# Minibinder design review: Anaeromyxobacter GCN5-related N-acetyltransferase

The target was a GCN5-related N-acetyltransferase from Anaeromyxobacter.

Target sequence: MPRTRAPRTPPPPALDVRPLTPERFPELERLFGPRGACAGCWCMWWRLSRAEFVAGKGEGNRAALRAYVHGGGVPGLVAYEGEVPVGWVAVEPRAAYPRLARSRSLAPVDDRPVWSITCFFVARGHRGRGVTRALVEAAASHARASGAPALEAYPVDSSARLGDAFLYTGAASTFAALGFEEVARRSPTRPVMRLLLSGRRAPGARDRARGRSRGRSSRRRGSGAPRGR

Starting binder sequence: SNFFVEVVEEEGDLFVIIEDDDGNYQVIFSGDSSLEAIEAIIKEVEEMAKNSEHKEELQKVVKALKEFLEKLRAKQ

Structure prediction before any mutation:
């Protein structure tokens, strides 16, 4: 399909993107449906050992994600069209993803404590309509408000054009269009892509925007589960 | 060994995970994936298989991806 400049039409309704909270977990359940997003995964691949992931497909993975959220974890954001959940992005500090720590091709590029986008899900019927872009923008805002110095993603990049986003790790072109830059490529199709969130404001000397970006939301991370710091 | 593959086709979507002993390659597909994306992934898994002690399992993934690709082509 040729690329053309979009005609002048009213903009589509804006998506509302919200952090996952215990009160919103039933909405995530509706989004993921009986398939648990994909084959019972519940977006738990990066958080569990392989044995745990396989044994827990379906109900076990759902219960684990639910317990994490009810214990105070905020594993990601949900996009809404009106009140209907239509999309999901997993985003947390890289340390929340033990399986990512084992990857040689996606190994850390430096000592910076980055946040990582690891997983997307978009409802059937809403794909190819900019939901992934909205989720990435919200993930960047969320990470920035949480004091993250950088946000990383680990998309697929190939010589073929990737017009549609994959459900899981996303397409490199989506992240590039949003200002992420490739910072490593140890596997030909799996770049590490990074967006700096505070590089312009505080070289070396300042707290990140902790005092300036105090939101109404609490950033408590220690309720229930141990936190790596 | 840390090698892992999973291939599930469910309601017109294909769910595929591949993780080699070094934690490389994770592939998830849906019925909305472009033909070009699937073709590129097939080439990558074929190349991985040439140099892998898990060649037989990776060739099963290639077969599943090719079959799914043909289903998508039939809809185009």
């Amino acid at each position: 399909m040729p690329r053309t400049r979009a005609p002048r039409t009213p903009p589509p309704p804006a998506l509302d993107v919200r952090p996952l909270t215990p009160e919103r977990f039933p909405e995530l359940e509706r989004l993921f449906g009986p398939r648990g997003a994909c084959a019972g995964c519940w977006c738990m691949w990066w958080r569990l050992s392989r044995a745990e992931f396989v044994a827990g497909k379906g109900e076990g993975n759902r219960a684990a994600l639910r317990a994490y959220v009810h214990g105070g974890g905020v594993p990601g954001l949900v996009a809404y069209e009106g009140e209907v959940p239509v999309g999901w992005v997993a985003v947390e500090p890289r340390a929340a993803y033990p399986r990512l720590a084992r990857s040689r091709s996606l190994a850390p590029v430096d000592d910076r404590p980055v946040w990582s986008i690891t997983c997307f899900f978009v409802a059937r019927g809403h794909r190819g309509r900019g939901v992934t872009r909205a989720l990435v923008e919200a993930a960047a805002s969320h990470a920035r408000a949480s004091g993250a110095p950088a946000l990383e993603a680990y998309p697929v990049d190939s010589s073929a054009r990737l017009g549609d986003a994959f459900l899981y790790t996303g397409a490199a072109s989506t992240f590039a269009a949003l200002g992420f830059e490739e910072v490593a490529r140890r596997s030909p199709t799996r770049p590490v892509m990074r967006l700096l969130l505070s590089g312009r404001r505080a070289p070396g000397a300042r707290d990140r925007a902790r005092g300036r970006s105090r939101g109404r939301s609490s950033r408590r991370r220690g309720s229930g589960a141990p936190r790596g710091r | 060994s840390n090698f892992f593959v999973e291939v599930v086709e469910e309601e017109g979507d294909l769910f595929v995970i591949i993780e080699d002993d070094d934690g490389n390659y994770q592939v998830i597909f849906s019925g909305d994936s472009s033909l070009e994306a699937i073709e590129a992934i097939i080439k990558e898994v074929e190349e991985m298989a040439k140099n892998s002690e898990h060649k037989e399992e990776l060739q099963k993934v290639v077969k599943a991806l090719k079959e799914f690709l043909e289903k998508l082509r039939a809809k185009q």

All structures and binding outcomes here were predicted from computer models of the interface, not measured.

## Round 1

N2→G + Y25→D + E47→W improved predicted binding, and this design became the template. In a shifted pose, W47 on the binder's helix lay against target S187 and P188, where glutamate had made no lasting contact. G2 hydrogen-bonded to target R50 through its backbone, while D25 gave up the tyrosine's packing on target R190. The added helix packing plausibly helped, though no substitution was tested alone.

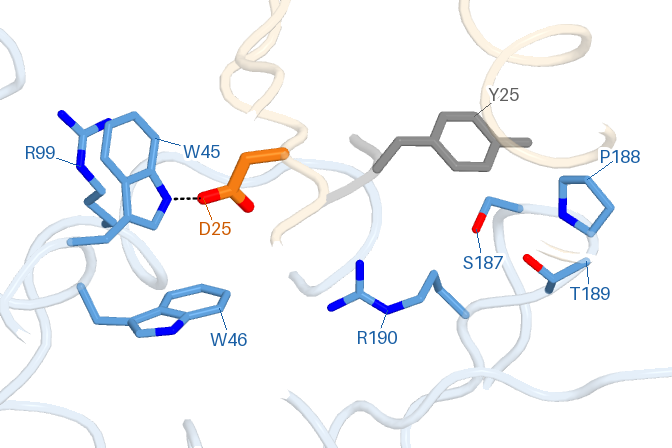
Y25→D near target W45, R99 and R190, with the old side chain gray, the new one orange and target residues blue. Throughout, dashed lines are the polar contacts of just the one model drawn; the text goes by what most predictions agree on, which may be fewer bonds.

## Round 2

E19→D + D22→E + I28→E left predicted binding unchanged, and the template was kept. On strand 2, D19 retained the salt bridges to target R50 and R99 and added one to R102. E28 settled against target Y168, while loop residue 22 stayed peripheral. Binder F4 lost target W45, perhaps offsetting these gains.

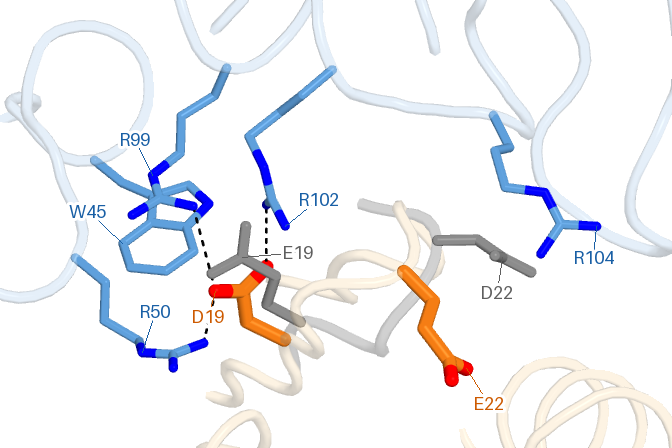
E19→D and D22→E with target W45, R50, R99, R102 and R104.

## Round 3

With G2→E + E11→Q + A37→I, predicted binding was about the same, so the template stood. E2 replaced a backbone hydrogen bond to target R50 with a salt bridge. Q11 hydrogen-bonded to target R35 and R124, and I37 packed on target L162 and L167, which alanine had only grazed. These added contacts brought no evident net benefit.

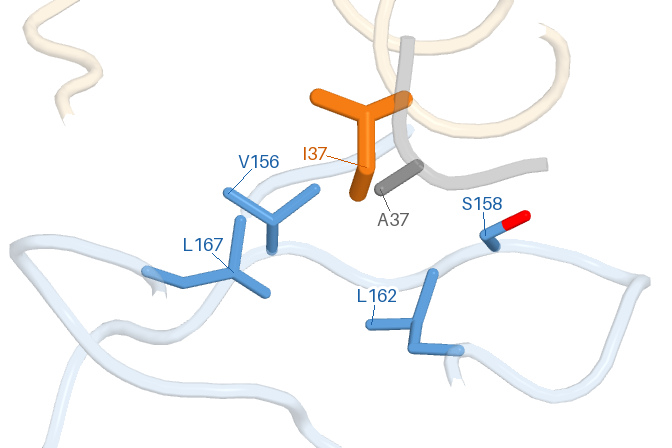
A37→I beside target L162 and L167.

## Round 4

F15→Y + E36→Q + E44→Y sharply reduced predicted binding. Helix residue E44 had hydrogen-bonded to target S187 and T189; in the shifted pose, tyrosine lay against S158 and L162 instead. Y15 turned from target A39 and C41 toward R35, and Q36 lost target A160. Losing the helix's polar anchor was one likely cause.

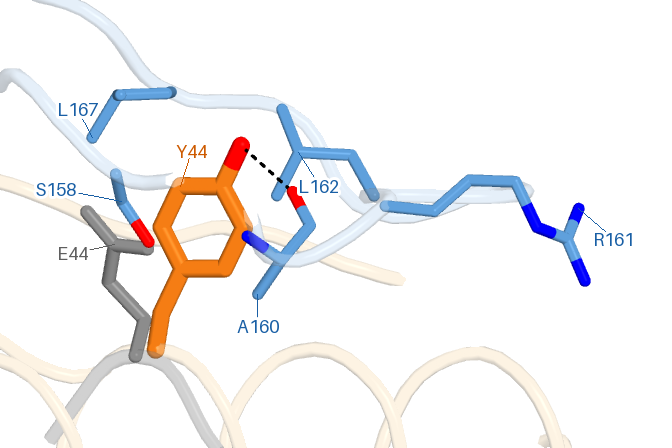
E44→Y near target S158 and L162, with the old binder overlaid on the new pose.

## Round 5

Predicted binding fell steeply with F4→W + E6→D + E44→Q. Yet W4 still touched target W45, R50 and V54, D6 still paired with target K57, and Q44 kept the glutamate's hydrogen bonds. Some helix packing on target P188, T189 and R190 was lost, but the contacts did not explain so large a drop.

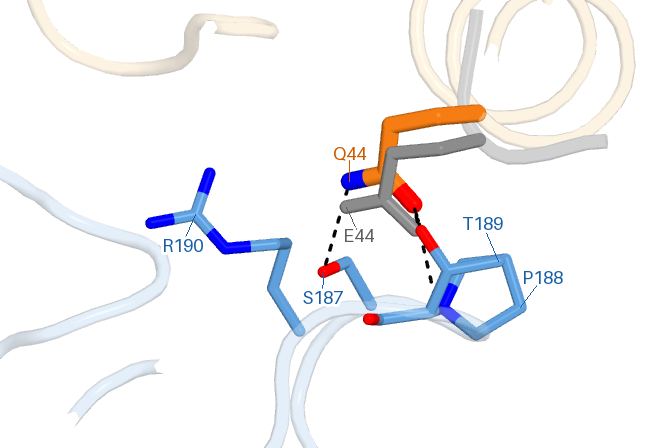
E44→Q against target S187 through R190.

## Round 6

E19→I + Q26→L + E36→R made no appreciable difference to predicted binding and was not carried forward. I19 traded salt bridges with target R50 and R99 for packing on R50 and F53, suggesting that nonpolar contact could stand in for charge here. L26 only brushed target R190, and R36 added target L162.

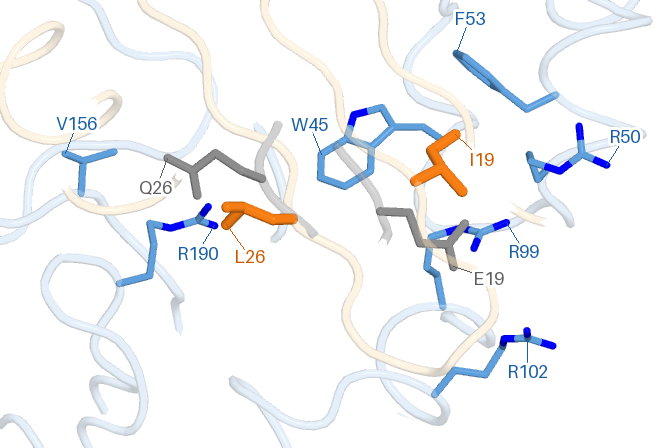
E19→I and Q26→L with target R50, F53, R99 and R190.

## Round 7

D22→S + E44→A + W47→Y reduced predicted binding. A44 could not supply the hydrogen bonds to target S187 and T189, and the smaller ring of Y47 held target P188 but lost S187. Binder A40 and K43 also released this loop. A new backbone hydrogen bond from S22 to target R104 apparently did not compensate.

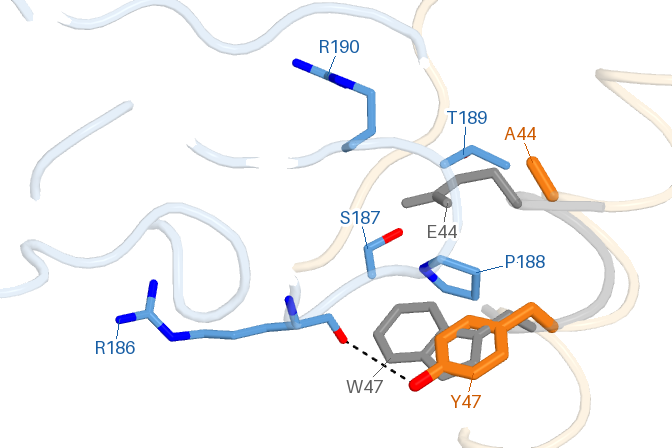
E44→A and W47→Y along target R186 through R190.

## Round 8

After E10→P + E19→R + E36→Q, predicted binding was greatly reduced. Binder R19 put a positive charge beside target R50, where glutamate had formed a salt bridge. P10 lost the salt bridge to target R35, and proline may have distorted strand 1. The pose shifted, with Q36 meeting target R161 and L162. Repulsion and backbone strain were both plausible causes.

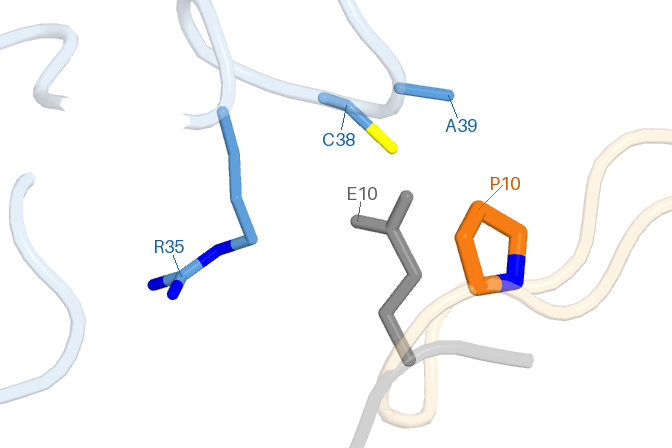
E10→P beside target R35, C38 and A39.

## Round 9

D25→Y + K43→A + W47→R produced a large reduction in predicted binding. Y25 found target W45, F53 and Y168 in a shifted pose, but A43 and R47 surrendered the packing on target S187 through T189. Binder F4 also lost target W45 and V54. The new aromatic contacts seemed a poor exchange for the helix's hold.

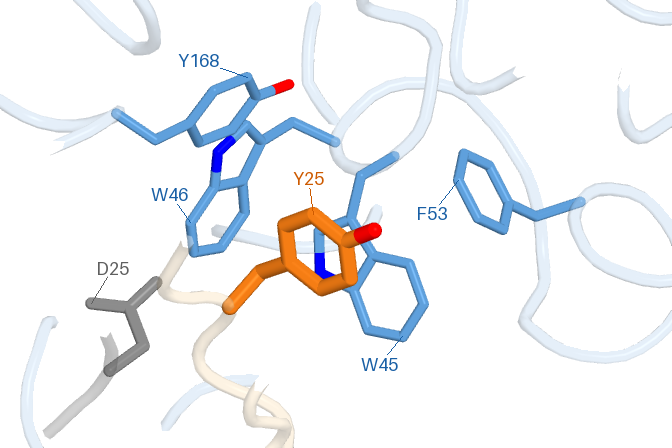
D25→Y among target W45, F53 and Y168, with the old binder overlaid on the new pose.

## Round 10

Predicted binding dropped far below the template's with E10→W + V27→M + K43→N. W10 lay on target R35 and C38 without the former salt bridge, and M27 scarcely reached target R190. N43 lost the packing that lysine's long chain had made on target P188 and T189, which may again have loosened the helix.

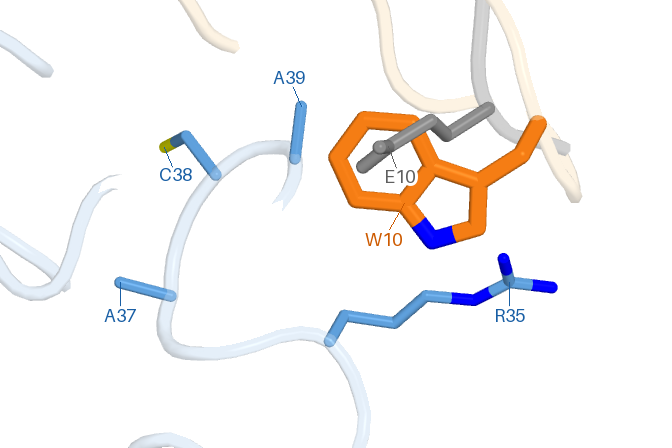
E10→W near target R35 and C38.

## Round 11

F4→E + E19→Y + N24→S strongly reduced predicted binding. E4 formed a salt bridge with target R50 but gave up the ring's packing on W45, R50 and V54, probably a costly trade. Y19 lost both salt bridges while reaching target F53 and K57, and residue 24 moved from target R104 to R102 as the pose shifted.

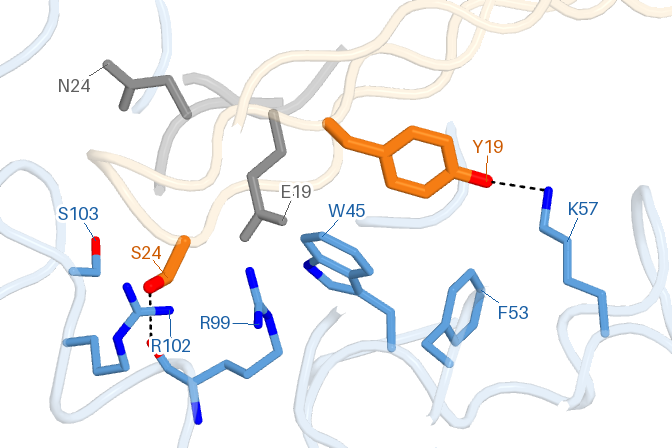
E19→Y and N24→S near target W45, F53, K57 and R102, with the old binder overlaid on the new pose.

## Round 12

E10→K + E19→D + V27→Q improved predicted binding and gave the new template. On strand 3, Q27 hydrogen-bonded to and packed against target R190, where valine had made no stable contact. D19 kept the salt bridges to target R50 and R99, and binder D21 and D22 gained others to target R104 and R102. K10 lost the salt bridge to target R35, which was evidently dispensable here. D19 had brought no net gain in round 2, so any benefit from it may have depended on the accompanying substitutions.

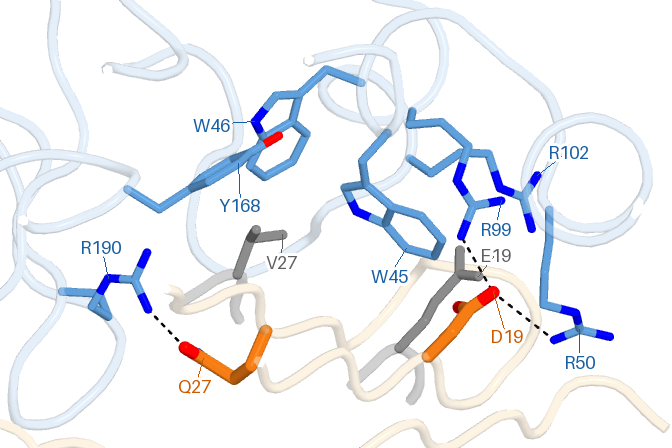
E19→D and V27→Q with target W45, R50, R99 and R190.

## Round 13

Against the new template, F3→A + K10→Y + D32→E reduced predicted binding. A3 lost only a marginal contact, Y10 packed on target R35, and E32 preserved the bonds to target R127 and F166. The cost may have arisen elsewhere, since binder D21 and D22 lost their salt bridges to target R104 and R102.

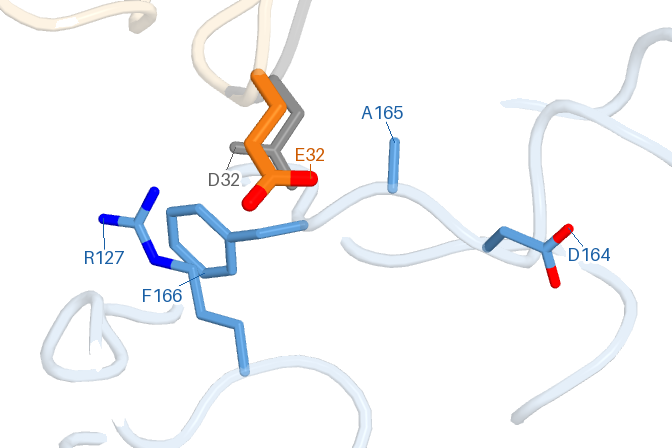
D32→E beside target R127 and F166.

## Round 14

Predicted binding declined with D13→G + N24→G + I28→Y. G13 removed salt bridges to target R124 and R127, and G24 lost the backbone pairing with target R104. I28 had fitted against target W45, W46 and Y168, whereas the bulkier tyrosine met C38. Two glycines may also have made the strands less stable.

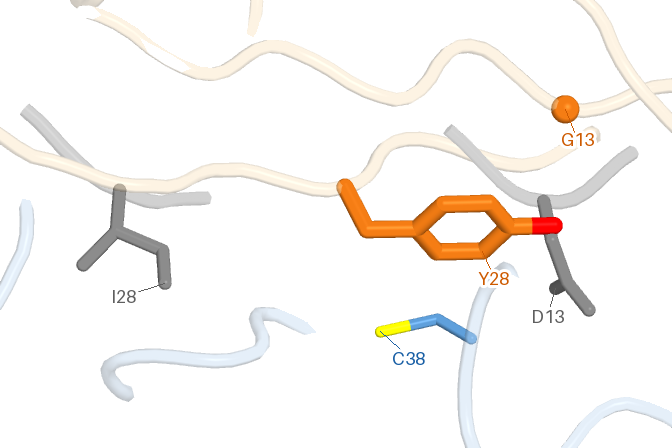
I28→Y and D13→G with target C38, the old binder overlaid on the new pose.

## Round 15

E6→A + D19→N + D32→Y severely reduced predicted binding. The three acids had formed salt bridges with target K57, R50, R99 and R127. No reliable pose emerged, so the new contacts were unknown, although weaker attraction to this basic surface was a reasonable inference.

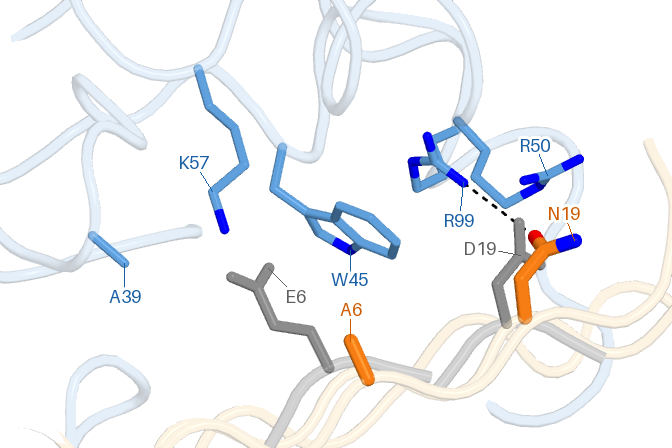
D19→N and E6→A with target R50, K57 and R99.

## Round 16

With F29→Y + S34→W + K43→A, predicted binding was much reduced. F29 had rested on target L167 and K43 on target T189, while loop residue S34 had only skimmed target L162. The variant could not be placed with confidence, leaving the cause unresolved.

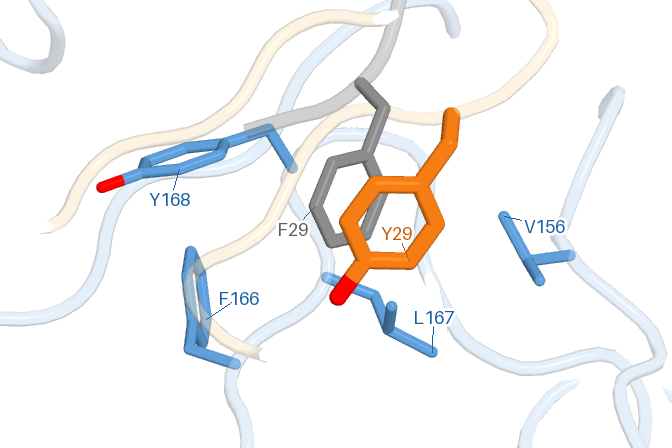
F29→Y near target F166, L167 and Y168.

## Round 17

F3→K + D19→E + E36→D cut predicted binding heavily. K3 remained peripheral, E19 kept the salt bridges to target R50 and R99, and D36 touched target R161 and L162. Binder D21 and D25 lost their salt bridges to target R104. The longer acid at 19 might have displaced the neighboring turn, but its effect was not isolated.

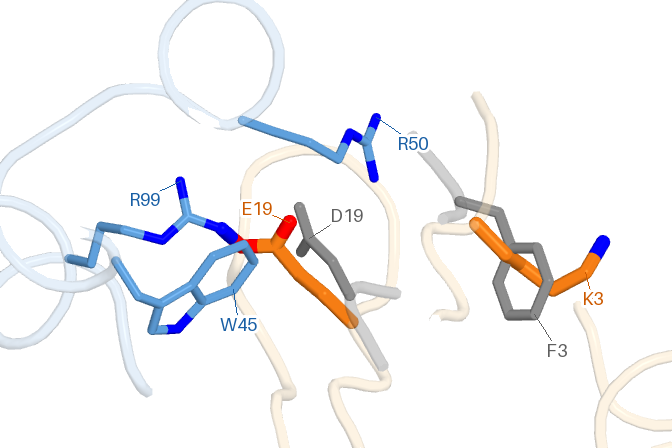
D19→E and F3→K beside target W45, R50 and R99.

## Round 18

F4→K + D25→E + F29→R left predicted binding far lower. Two rings that had packed on target R50, V54 and L167 became positive side chains, probably ill suited to an arginine-rich surface. D25 had paired with target R104. Without a dependable pose, the replacements' contacts could not be read.

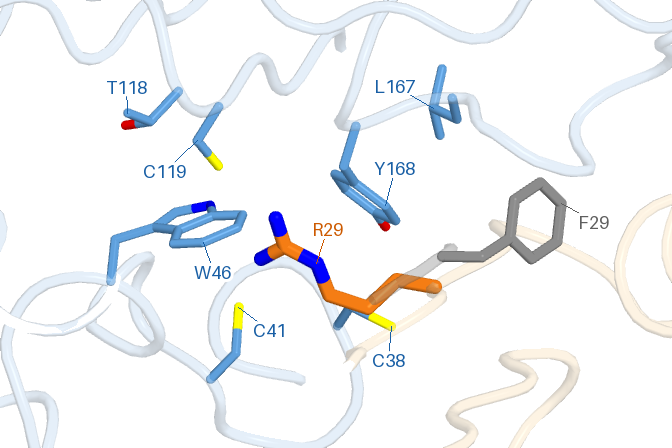
F29→R near target W46, L167 and Y168.

## Final design

The round 12 template was the best overall, with predicted binding greatly improved over the start. It carried N2→G + E10→K + E19→D + Y25→D + V27→Q + E47→W.

Final binder sequence: SGFFVEVVEKEGDLFVIIDDDDGNDQQIFSGDSSLEAIEAIIKEVEWMAKNSEHKEELQKVVKALKEFLEKLRAKQ

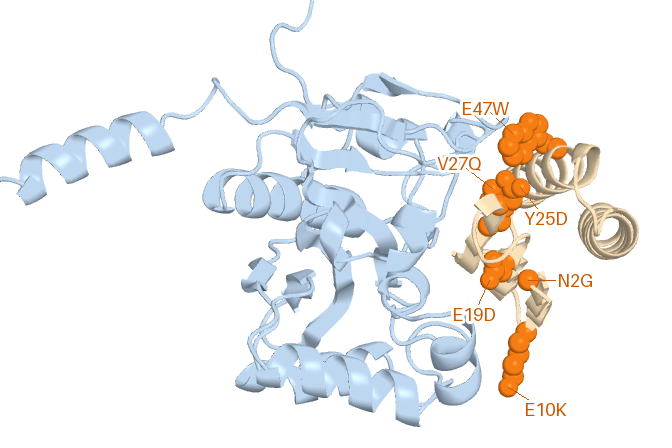
The final complex, with the target pale blue, the binder pale orange and side chains that differ from the start as orange spheres.

## What the predictions favored

The predictions favored an acidic binder with well-placed nonpolar side chains, although combined substitutions made each position's role an inference. Binder E6, E11, D13, D19, D21, D22, D25 and D32 paired with basic target residues. Aspartate suited position 19 in the final design, while isoleucine was tolerated earlier.

Nonpolar packing came from binder F4 on target R50 and V54, F15 on target C38, A39 and C41, I17 and I28 around target W45, and F29 on target L167. Binder N24, S30 and D32 paired their backbones with target R104, Y168 and F166.

The target's S187–R190 loop was best served by glutamate at binder position 44 and glutamine at 27 for hydrogen bonds, with lysine at 43 and tryptophan at 47 for packing.

Every variant that replaced binder F4, K43, E44 or W47 had reduced predicted binding. The predictions also argued against positive charge near target R50, proline or glycine within the strands, and removing several interface acids at once.